Biochemist: The target is the ribosomal protein/NADH dehydrogenase domain-containing protein from Theileria orientalis.

Target sequence: MIHPRRLDRIIHASPLSLKYISKVTLRFSNENKLAKSFVRDYFPLMAHENPHIQFHNKCVENKPEHCVIHLEDGSSRVFNLRFYLYPQQLMQRILDLNDD

Starting nanobody, numbered sequentially: QVQLQESGGGLVQPGGSLRLSCSASGSISDFIIMGWYRQALGKQRELVANIDEDGIAYYIDSVKGRFTISRDNAKNMVYLQMNSLKPEDTAVYFCNAKRVSGNPRLEDYNYWGQGTQVTVSS

The two are predicted to dock like this:
């Protein structure tokens, strides 16, 4: 696992290529600071070099908070937001999908 | 313990229609992605269609315009309406569902039904 500070350096130092991703969806409560930070900071970074990705976020209450990554082959992966303290950790999980 | 059970398969002539159903032993409102896969004899299982919690569907190219996936959370059902069936649609069709995992070692829980046979033959 890449340390959060190291991941930030990698992202800002290189173009972020996410050609394998077609859509990113976040569902979180209004109190989820990690999810709000991810939308604010990481959605623009991902979109900058990847105009093909659709981004969605929605406030939900009393449901598990999650991120769905839809891949270009139609498959998908679901991440439980409860397991992350920093948005960089979620971004690392998303980047790891390229190695599959 | 979630169990998925498919039904609605059968024998149909080319150009015919079938509607597959998938019932779940538990509320499907907790399922983030639900879908249908198929496996033809001697081939690997392939995605056919899936549907997310907002009702947005994805279809592989070979079925676009002919198949429609839908979900009914109140009835705990997922459906695949298959129109204009072709012999190449012959396969065992499996219902699939993904739930948010409570285990930090897993990204999601992935559930499969036992399959229902669809045969398109003249």
């Amino acid at each position: 696992m890449i340390h959060p500070r190291r991941l930030d350096r990698i992202i800002h130092a290189s173009p972020l290529s996410l050609k394998y991703i077609s859509k990113v969806t976040l569902r979180f409560s209004n109190e989820n600071k990690l999810a709000k930070s991810f939308v604010r900071d990481y959605f623009p970074l991902m979109a900058h070099e990847n105009p093909h990705i659709q981004f969605h976020n929605k406030c939900v209450e009393n449901k598990p908070e999650h991120c769905v990554i839809h891949l270009e082959d139609g498959s998908s992966r679901v991440f439980n937001l409860r397991f992350y303290l920093y948005p960089q950790q979620l971004m690392q999980r998303i980047l790891d999908l390229n190695d599959d | 313990q979630v169990q998925l059970q498919e039904s609605g398969g059968g024998l149909v002539q080319p150009g015919g229609s079938l509607r597959l159903s998938c019932s779940a032993s538990g509320s499907i409102s907790d399922f983030i992605i639900m879908g249908w896969y198929r496996q033809a004899l001697g081939k690997q299982r392939e995605l056919v269609a899936n549907i997310d919690e907002d009702g947005i569907a994805y279809y592989i190219d070979s079925v676009k315009g002919r198949f429609t996936i839908s979900r009914d959370n109140a009835k705990n059902m997922v459906y695949l309406q298959m129109n204009s069936l072709k012999p190449e649609d012959t396969a065992v069709y499996f219902c699939n569902a993904k739930r948010v995992s409570g285990n930090p070692r897993l990204e999601d829980y992935n559930y499969w039904g036992q399959g229902t046979q669809v045969t398109v033959s003249s």

Structural biologist: All structures and binding effects here are computed, and none has been tested experimentally.

Biochemist: What happens with asparagine 50 to aspartate in the nanobody's CDR2, plus glycine 102 to alanine in CDR3?

Structural biologist: Predicted binding is weaker. Asn50 hydrogen-bonds to the backbone of target Gly74, whereas Asp50 bonds to target His70. Nearby, the binder's Asp52 switches its salt bridge from target Lys23 to Arg27, and its Glu53 loses a hydrogen bond to target His66. Position 102 makes little contact either way. Neither change can be blamed alone, and the starting sequence remains the working design.

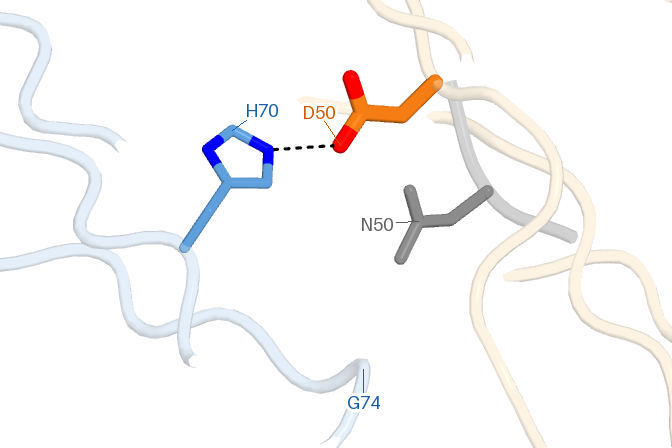
Asparagine 50 to aspartate near target His70 and Gly74, with the old side chain gray, the new one orange and target residues blue. The close-ups each come from a single predicted structure, whose polar contacts are dashed; the text goes by what most predictions agree on, which may be fewer bonds.

Biochemist: And asparagine 50 to isoleucine, by itself?

Structural biologist: Predicted binding is much weaker, with no reliable pose to inspect. Isoleucine, like aspartate, lacks asparagine's side-chain hydrogen-bond donor, which may be what the backbone of target Gly74 needs.

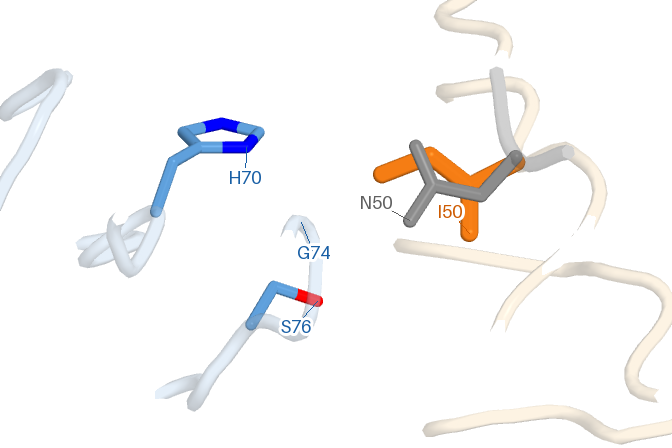
Asparagine 50 to isoleucine near target His70, Gly74 and Ser76.

Biochemist: What about aspartate 52 to valine with serine 101 to valine?

Structural biologist: The pair is predicted to be strongly deleterious, and its placement is uncertain. Valine cannot replace Asp52's salt bridge to target Lys23. Ser101 bonds to target Asn80 through its backbone, which valine retains, so the lost charge is the likelier cause, though it isn't isolated.

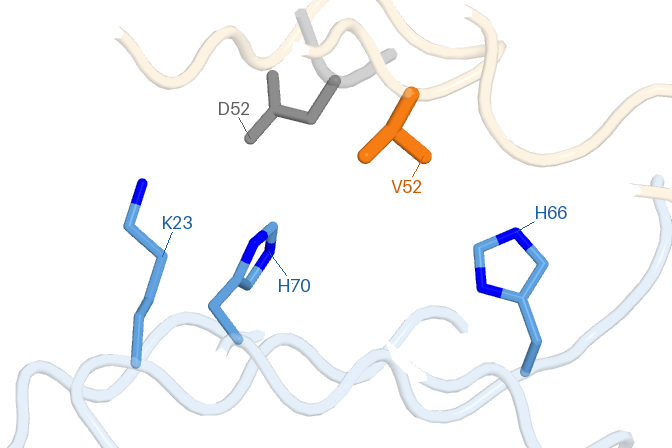
Aspartate 52 to valine near target Lys23, His66 and His70.

Biochemist: Suppose we combine aspartate 52 to tryptophan with glutamate 107 to aspartate.

Structural biologist: The predicted effect is strongly negative, and no trustworthy pose emerges. Glu107, in CDR3, pairs with target Arg77 and Arg93, and aspartate keeps its charge. Tryptophan adds bulk and removes the charge facing target Lys23, so I suspect position 52.

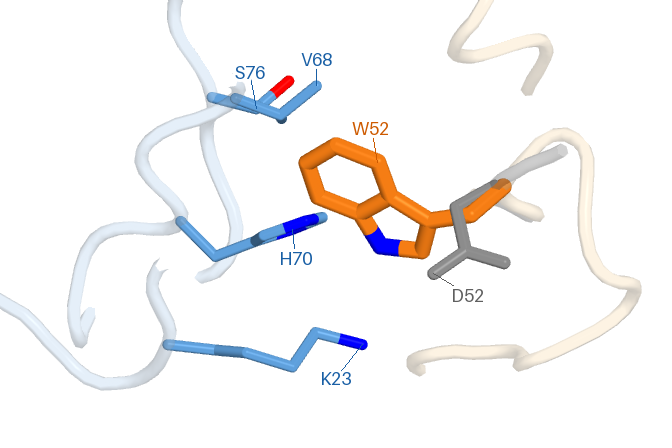
Aspartate 52 to tryptophan, overlaid on the earlier pose near target Lys23, Val68 and His70.

Biochemist: How does aspartate 54 to valine fare?

Structural biologist: It is predicted to destabilize the complex greatly, leaving the pose unresolved. Asp54, in CDR2, forms a salt bridge with Arg27 on a target strand. A hydrophobic side chain cannot answer that positive charge, which plausibly explains the loss.

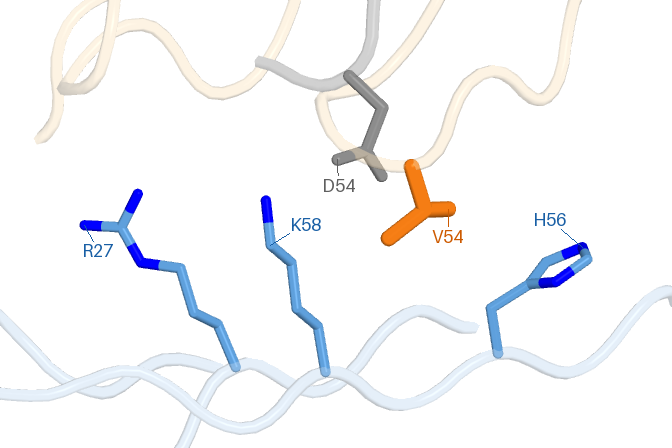
Aspartate 54 to valine near target Arg27, His56 and Lys58.

Biochemist: Take isoleucine 32 to glutamine together with valine 100 to asparagine.

Structural biologist: Predicted binding is far weaker, without a dependable pose. Ile32, in CDR1, rests against target His66 and Val78, while Val100, in CDR3, lies against target Pro64, His66 and Asn80. Polar amides may suit this patch poorly, but their effects can't be separated.

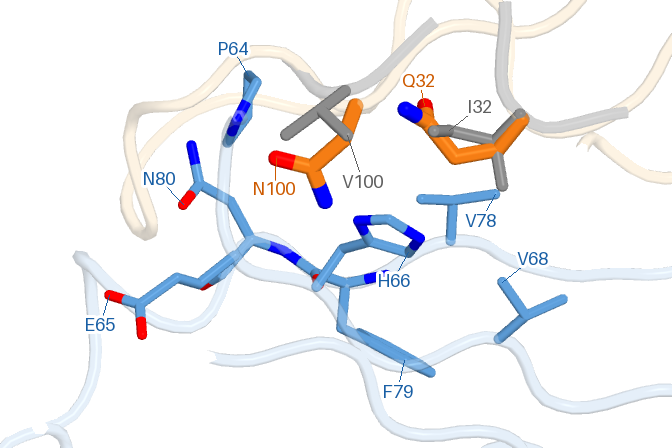
Isoleucine 32 to glutamine and valine 100 to asparagine, overlaid on the earlier pose near target Pro64, His66, Val78 and Asn80.

Biochemist: And isoleucine 32 to threonine with aspartate 54 to glutamine?

Structural biologist: These are predicted to be highly deleterious, with no clear placement. Threonine offers less nonpolar surface to target Val78, and glutamine has no charge for target Arg27. Either could be responsible.

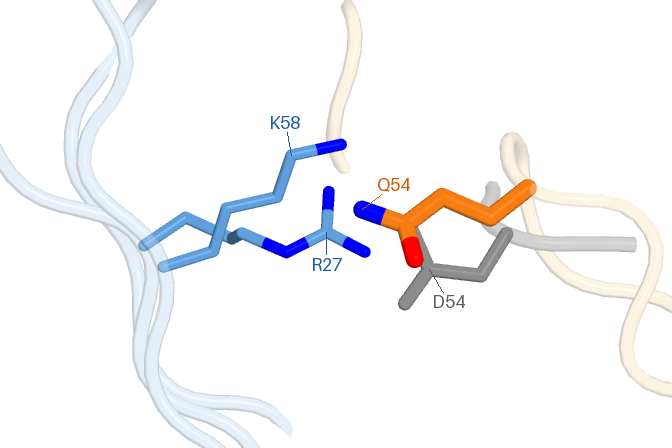
Aspartate 54 to glutamine, overlaid on the earlier pose near target Arg27 and Lys58.

Biochemist: What does glutamate 107 to alanine do?

Structural biologist: It is predicted to be neutral. Alanine still touches target Phe79 but gives up both salt bridges, to target Arg77 and Arg93. Those apparently add little net stability, perhaps because water competes well for the charges. The working design stays as it is.

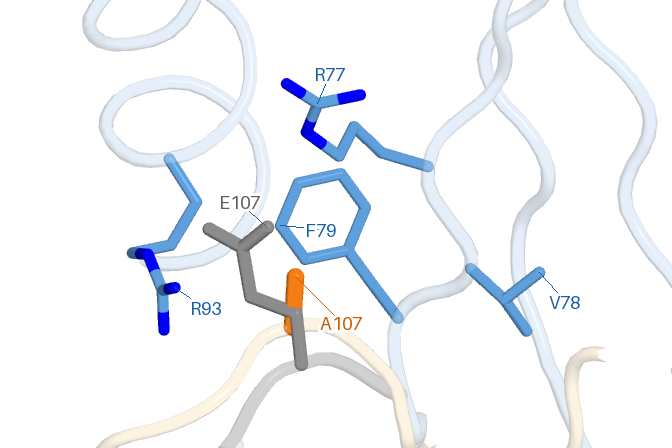
Glutamate 107 to alanine near target Arg77, Phe79 and Arg93.

Biochemist: How about isoleucine 32 to tyrosine with tyrosine 58 to aspartate?

Structural biologist: The predicted effect is heavily negative, and the pose is uncertain. A ring at 32 may crowd target His66 and Val78. Meanwhile, CDR2's Tyr58 normally leans on target Asp73 and Gly74, where aspartate would put like charges together. Both explanations are inferences.

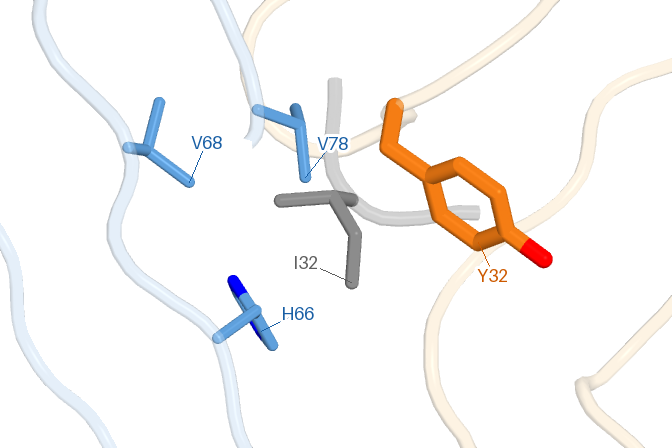
Isoleucine 32 to tyrosine near target His66, Val68 and Val78.

Biochemist: And glutamate 53 to tyrosine alone?

Structural biologist: Predicted binding is much weaker, and the binder can't be placed reliably. Glu53 both pairs with target Arg27 and hydrogen-bonds to target His66. A bulky, uncharged ring probably cannot do both jobs.

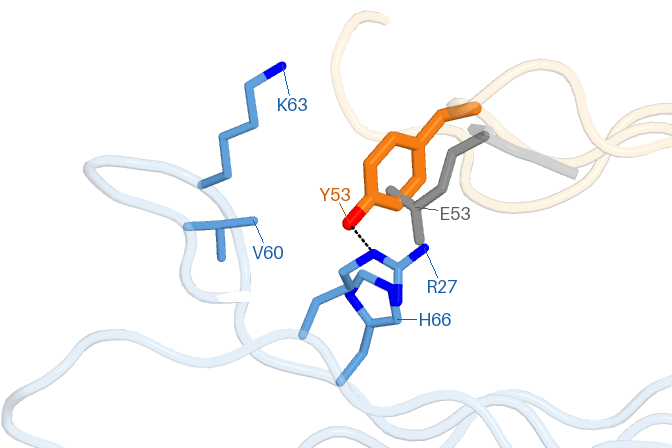
Glutamate 53 to tyrosine near target Arg27 and His66.

Biochemist: What comes of isoleucine 32 to leucine with glutamate 107 to arginine?

Structural biologist: Together they are predicted to destabilize the complex severely, with no convincing pose. Leucine branches differently and may fit target His66 and Val78 less well. Arginine brings positive charge toward target Arg77 and Arg93, which could cost more than simply removing the acid.

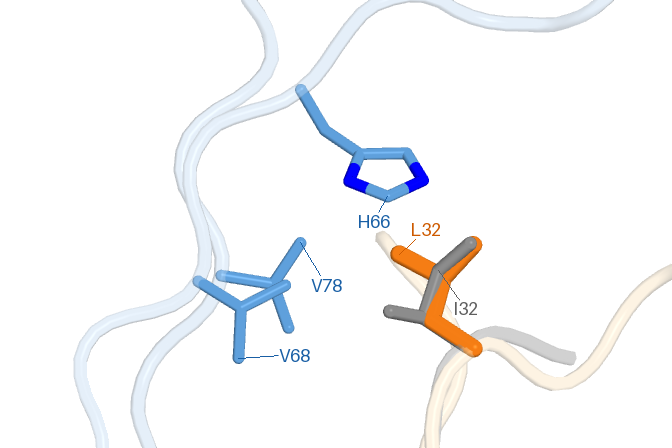
Isoleucine 32 to leucine near target His66, Val68 and Val78.

Biochemist: What about glycine 102 to glutamate?

Structural biologist: Predicted binding is stronger. Both residues only graze target Asn80, Arg82 and Phe83, so the contacts don't explain it. Longer-range attraction to Arg82, on a target helix, is one possibility. Glu102 joins the working design.

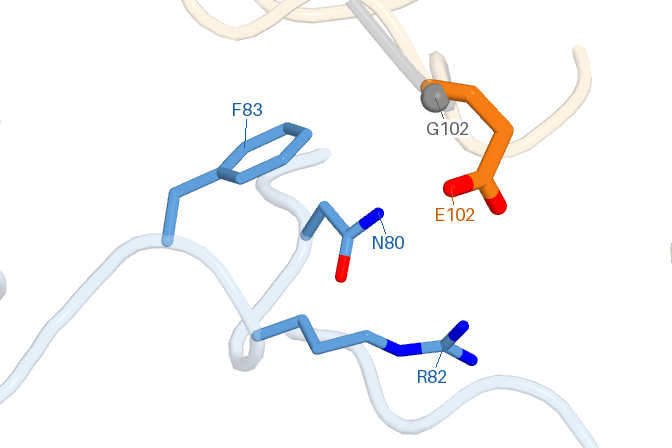
Glycine 102 to glutamate near target Asn80, Arg82 and Phe83.

Biochemist: On that background, what does glutamate 107 to aspartate do?

Structural biologist: The predicted effect is neutral. The shorter acid keeps the salt bridges to target Arg77 and Arg93 and the contact with Phe79, while the binder's Glu53 gains packing against target Arg27. The working design keeps Glu107.

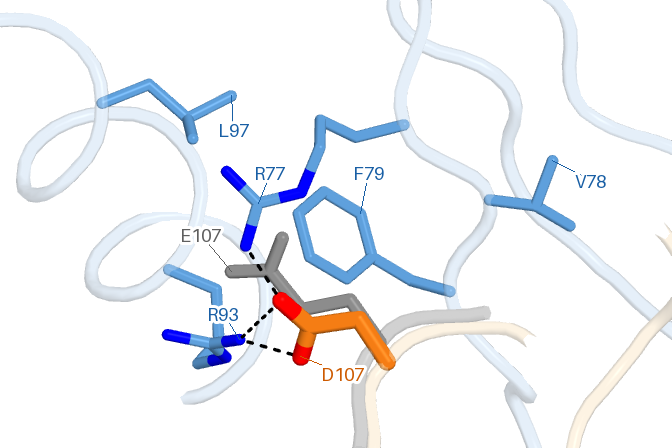
Glutamate 107 to aspartate near target Arg77, Phe79 and Arg93.

Biochemist: And aspartate 54 to glutamine with glutamate 107 to valine?

Structural biologist: This variant is predicted to be strongly deleterious and has no reliable pose. Both acids lose their charge. Since alanine is tolerated at 107 and valine alone at 54 is not, losing the bridge to target Arg27 seems the likelier cause.

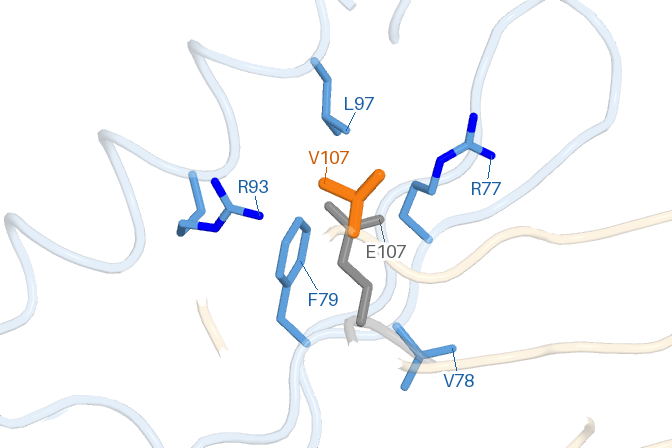
Glutamate 107 to valine near target Arg77, Phe79 and Arg93.

Biochemist: Consider isoleucine 32 to histidine with aspartate 54 to tyrosine.

Structural biologist: Predicted binding is far weaker, and the placement is doubtful. Histidine puts a polar ring where isoleucine meets target Val78, and tyrosine removes an acid from target Arg27. The two can't be disentangled.

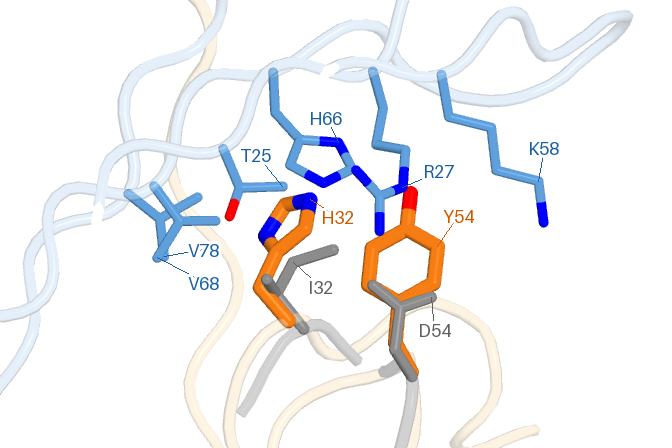
Isoleucine 32 to histidine and aspartate 54 to tyrosine, overlaid on the earlier pose near target Arg27, His66 and Val78.

Biochemist: What happens with isoleucine 56 to threonine plus glutamate 107 to aspartate?

Structural biologist: The pair is predicted to stabilize the complex greatly. Ile56, in CDR2, only brushes target Lys23, whereas threonine's hydroxyl can hydrogen-bond to it. The binder's Asp54 gains a salt bridge to that same lysine, and its Lys98 now packs against target Val78. Asp107 keeps glutamate's contacts and is neutral alone, so Thr56 probably supplies the gain. Both changes enter the working design.

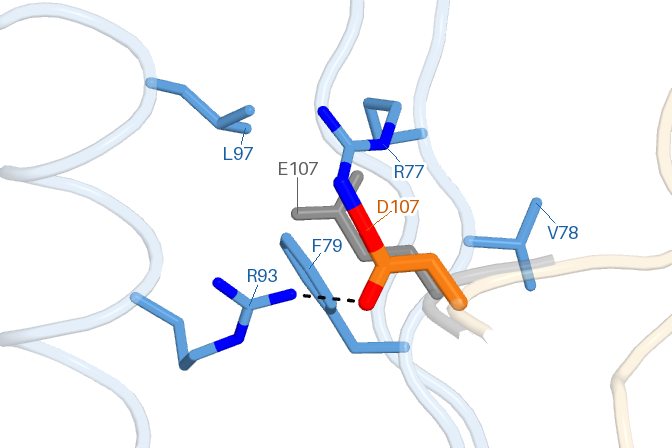
Glutamate 107 to aspartate near target Arg77, Phe79 and Arg93.

Biochemist: And aspartate 54 to threonine with aspartate 107 to tyrosine?

Structural biologist: The predicted effect is strongly negative. Thr54 has only a hydrogen bond to target Lys23 in place of salt bridges to Lys23 and Arg27. Tyr107 trades its salt bridges for packing against target Arg77, Phe79, Arg93 and Leu97. Earlier variants point toward position 54, although this one doesn't isolate it.

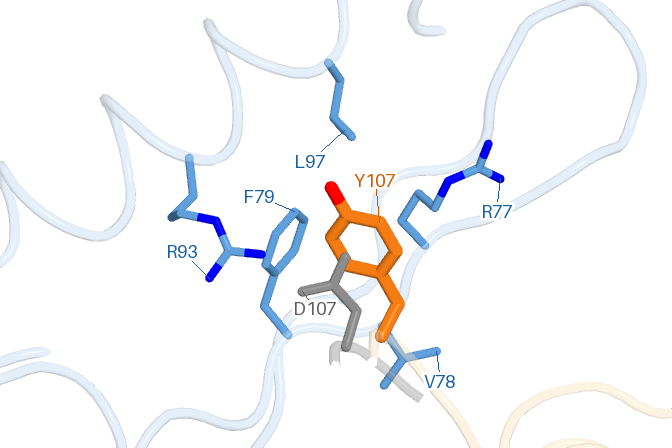
Aspartate 107 to tyrosine near target Arg77, Phe79, Arg93 and Leu97.

Biochemist: Which design comes out best overall?

Structural biologist: The one carrying isoleucine 56 to threonine, glycine 102 to glutamate and glutamate 107 to aspartate. Its predicted binding is much stronger than the starting nanobody's, though the modeled interface is only moderately certain. In this model, Glu102 forms a salt bridge with target Arg82.

Final sequence: QVQLQESGGGLVQPGGSLRLSCSASGSISDFIIMGWYRQALGKQRELVANIDEDGTAYYIDSVKGRFTISRDNAKNMVYLQMNSLKPEDTAVYFCNAKRVSENPRLDDYNYWGQGTQVTVSS

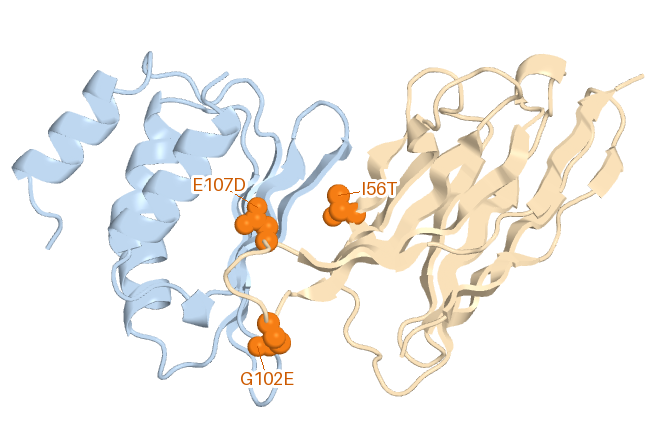
The whole final complex, with the target pale blue, the binder pale orange and side chains that differ from the start as orange spheres.

Biochemist: So what does this target want from a binder?

Structural biologist: The predictions favor acids at binder positions 52, 53 and 54, facing target Lys23 and Arg27, with a small hydrogen-bonding residue at 56. They also favor asparagine at 50 for the backbone of target Gly74, and an acid at 102 near target Arg82. Ile32, Val100 and Tyr58 supply packing and seem worth keeping, although none is changed alone. Position 107 accepts either acid or alanine. The predictions argue against stripping charge from the CDR2 acids or putting a hydrophobic residue at 50 and, less certainly, against reshaping Ile32 or placing a positive charge at 107.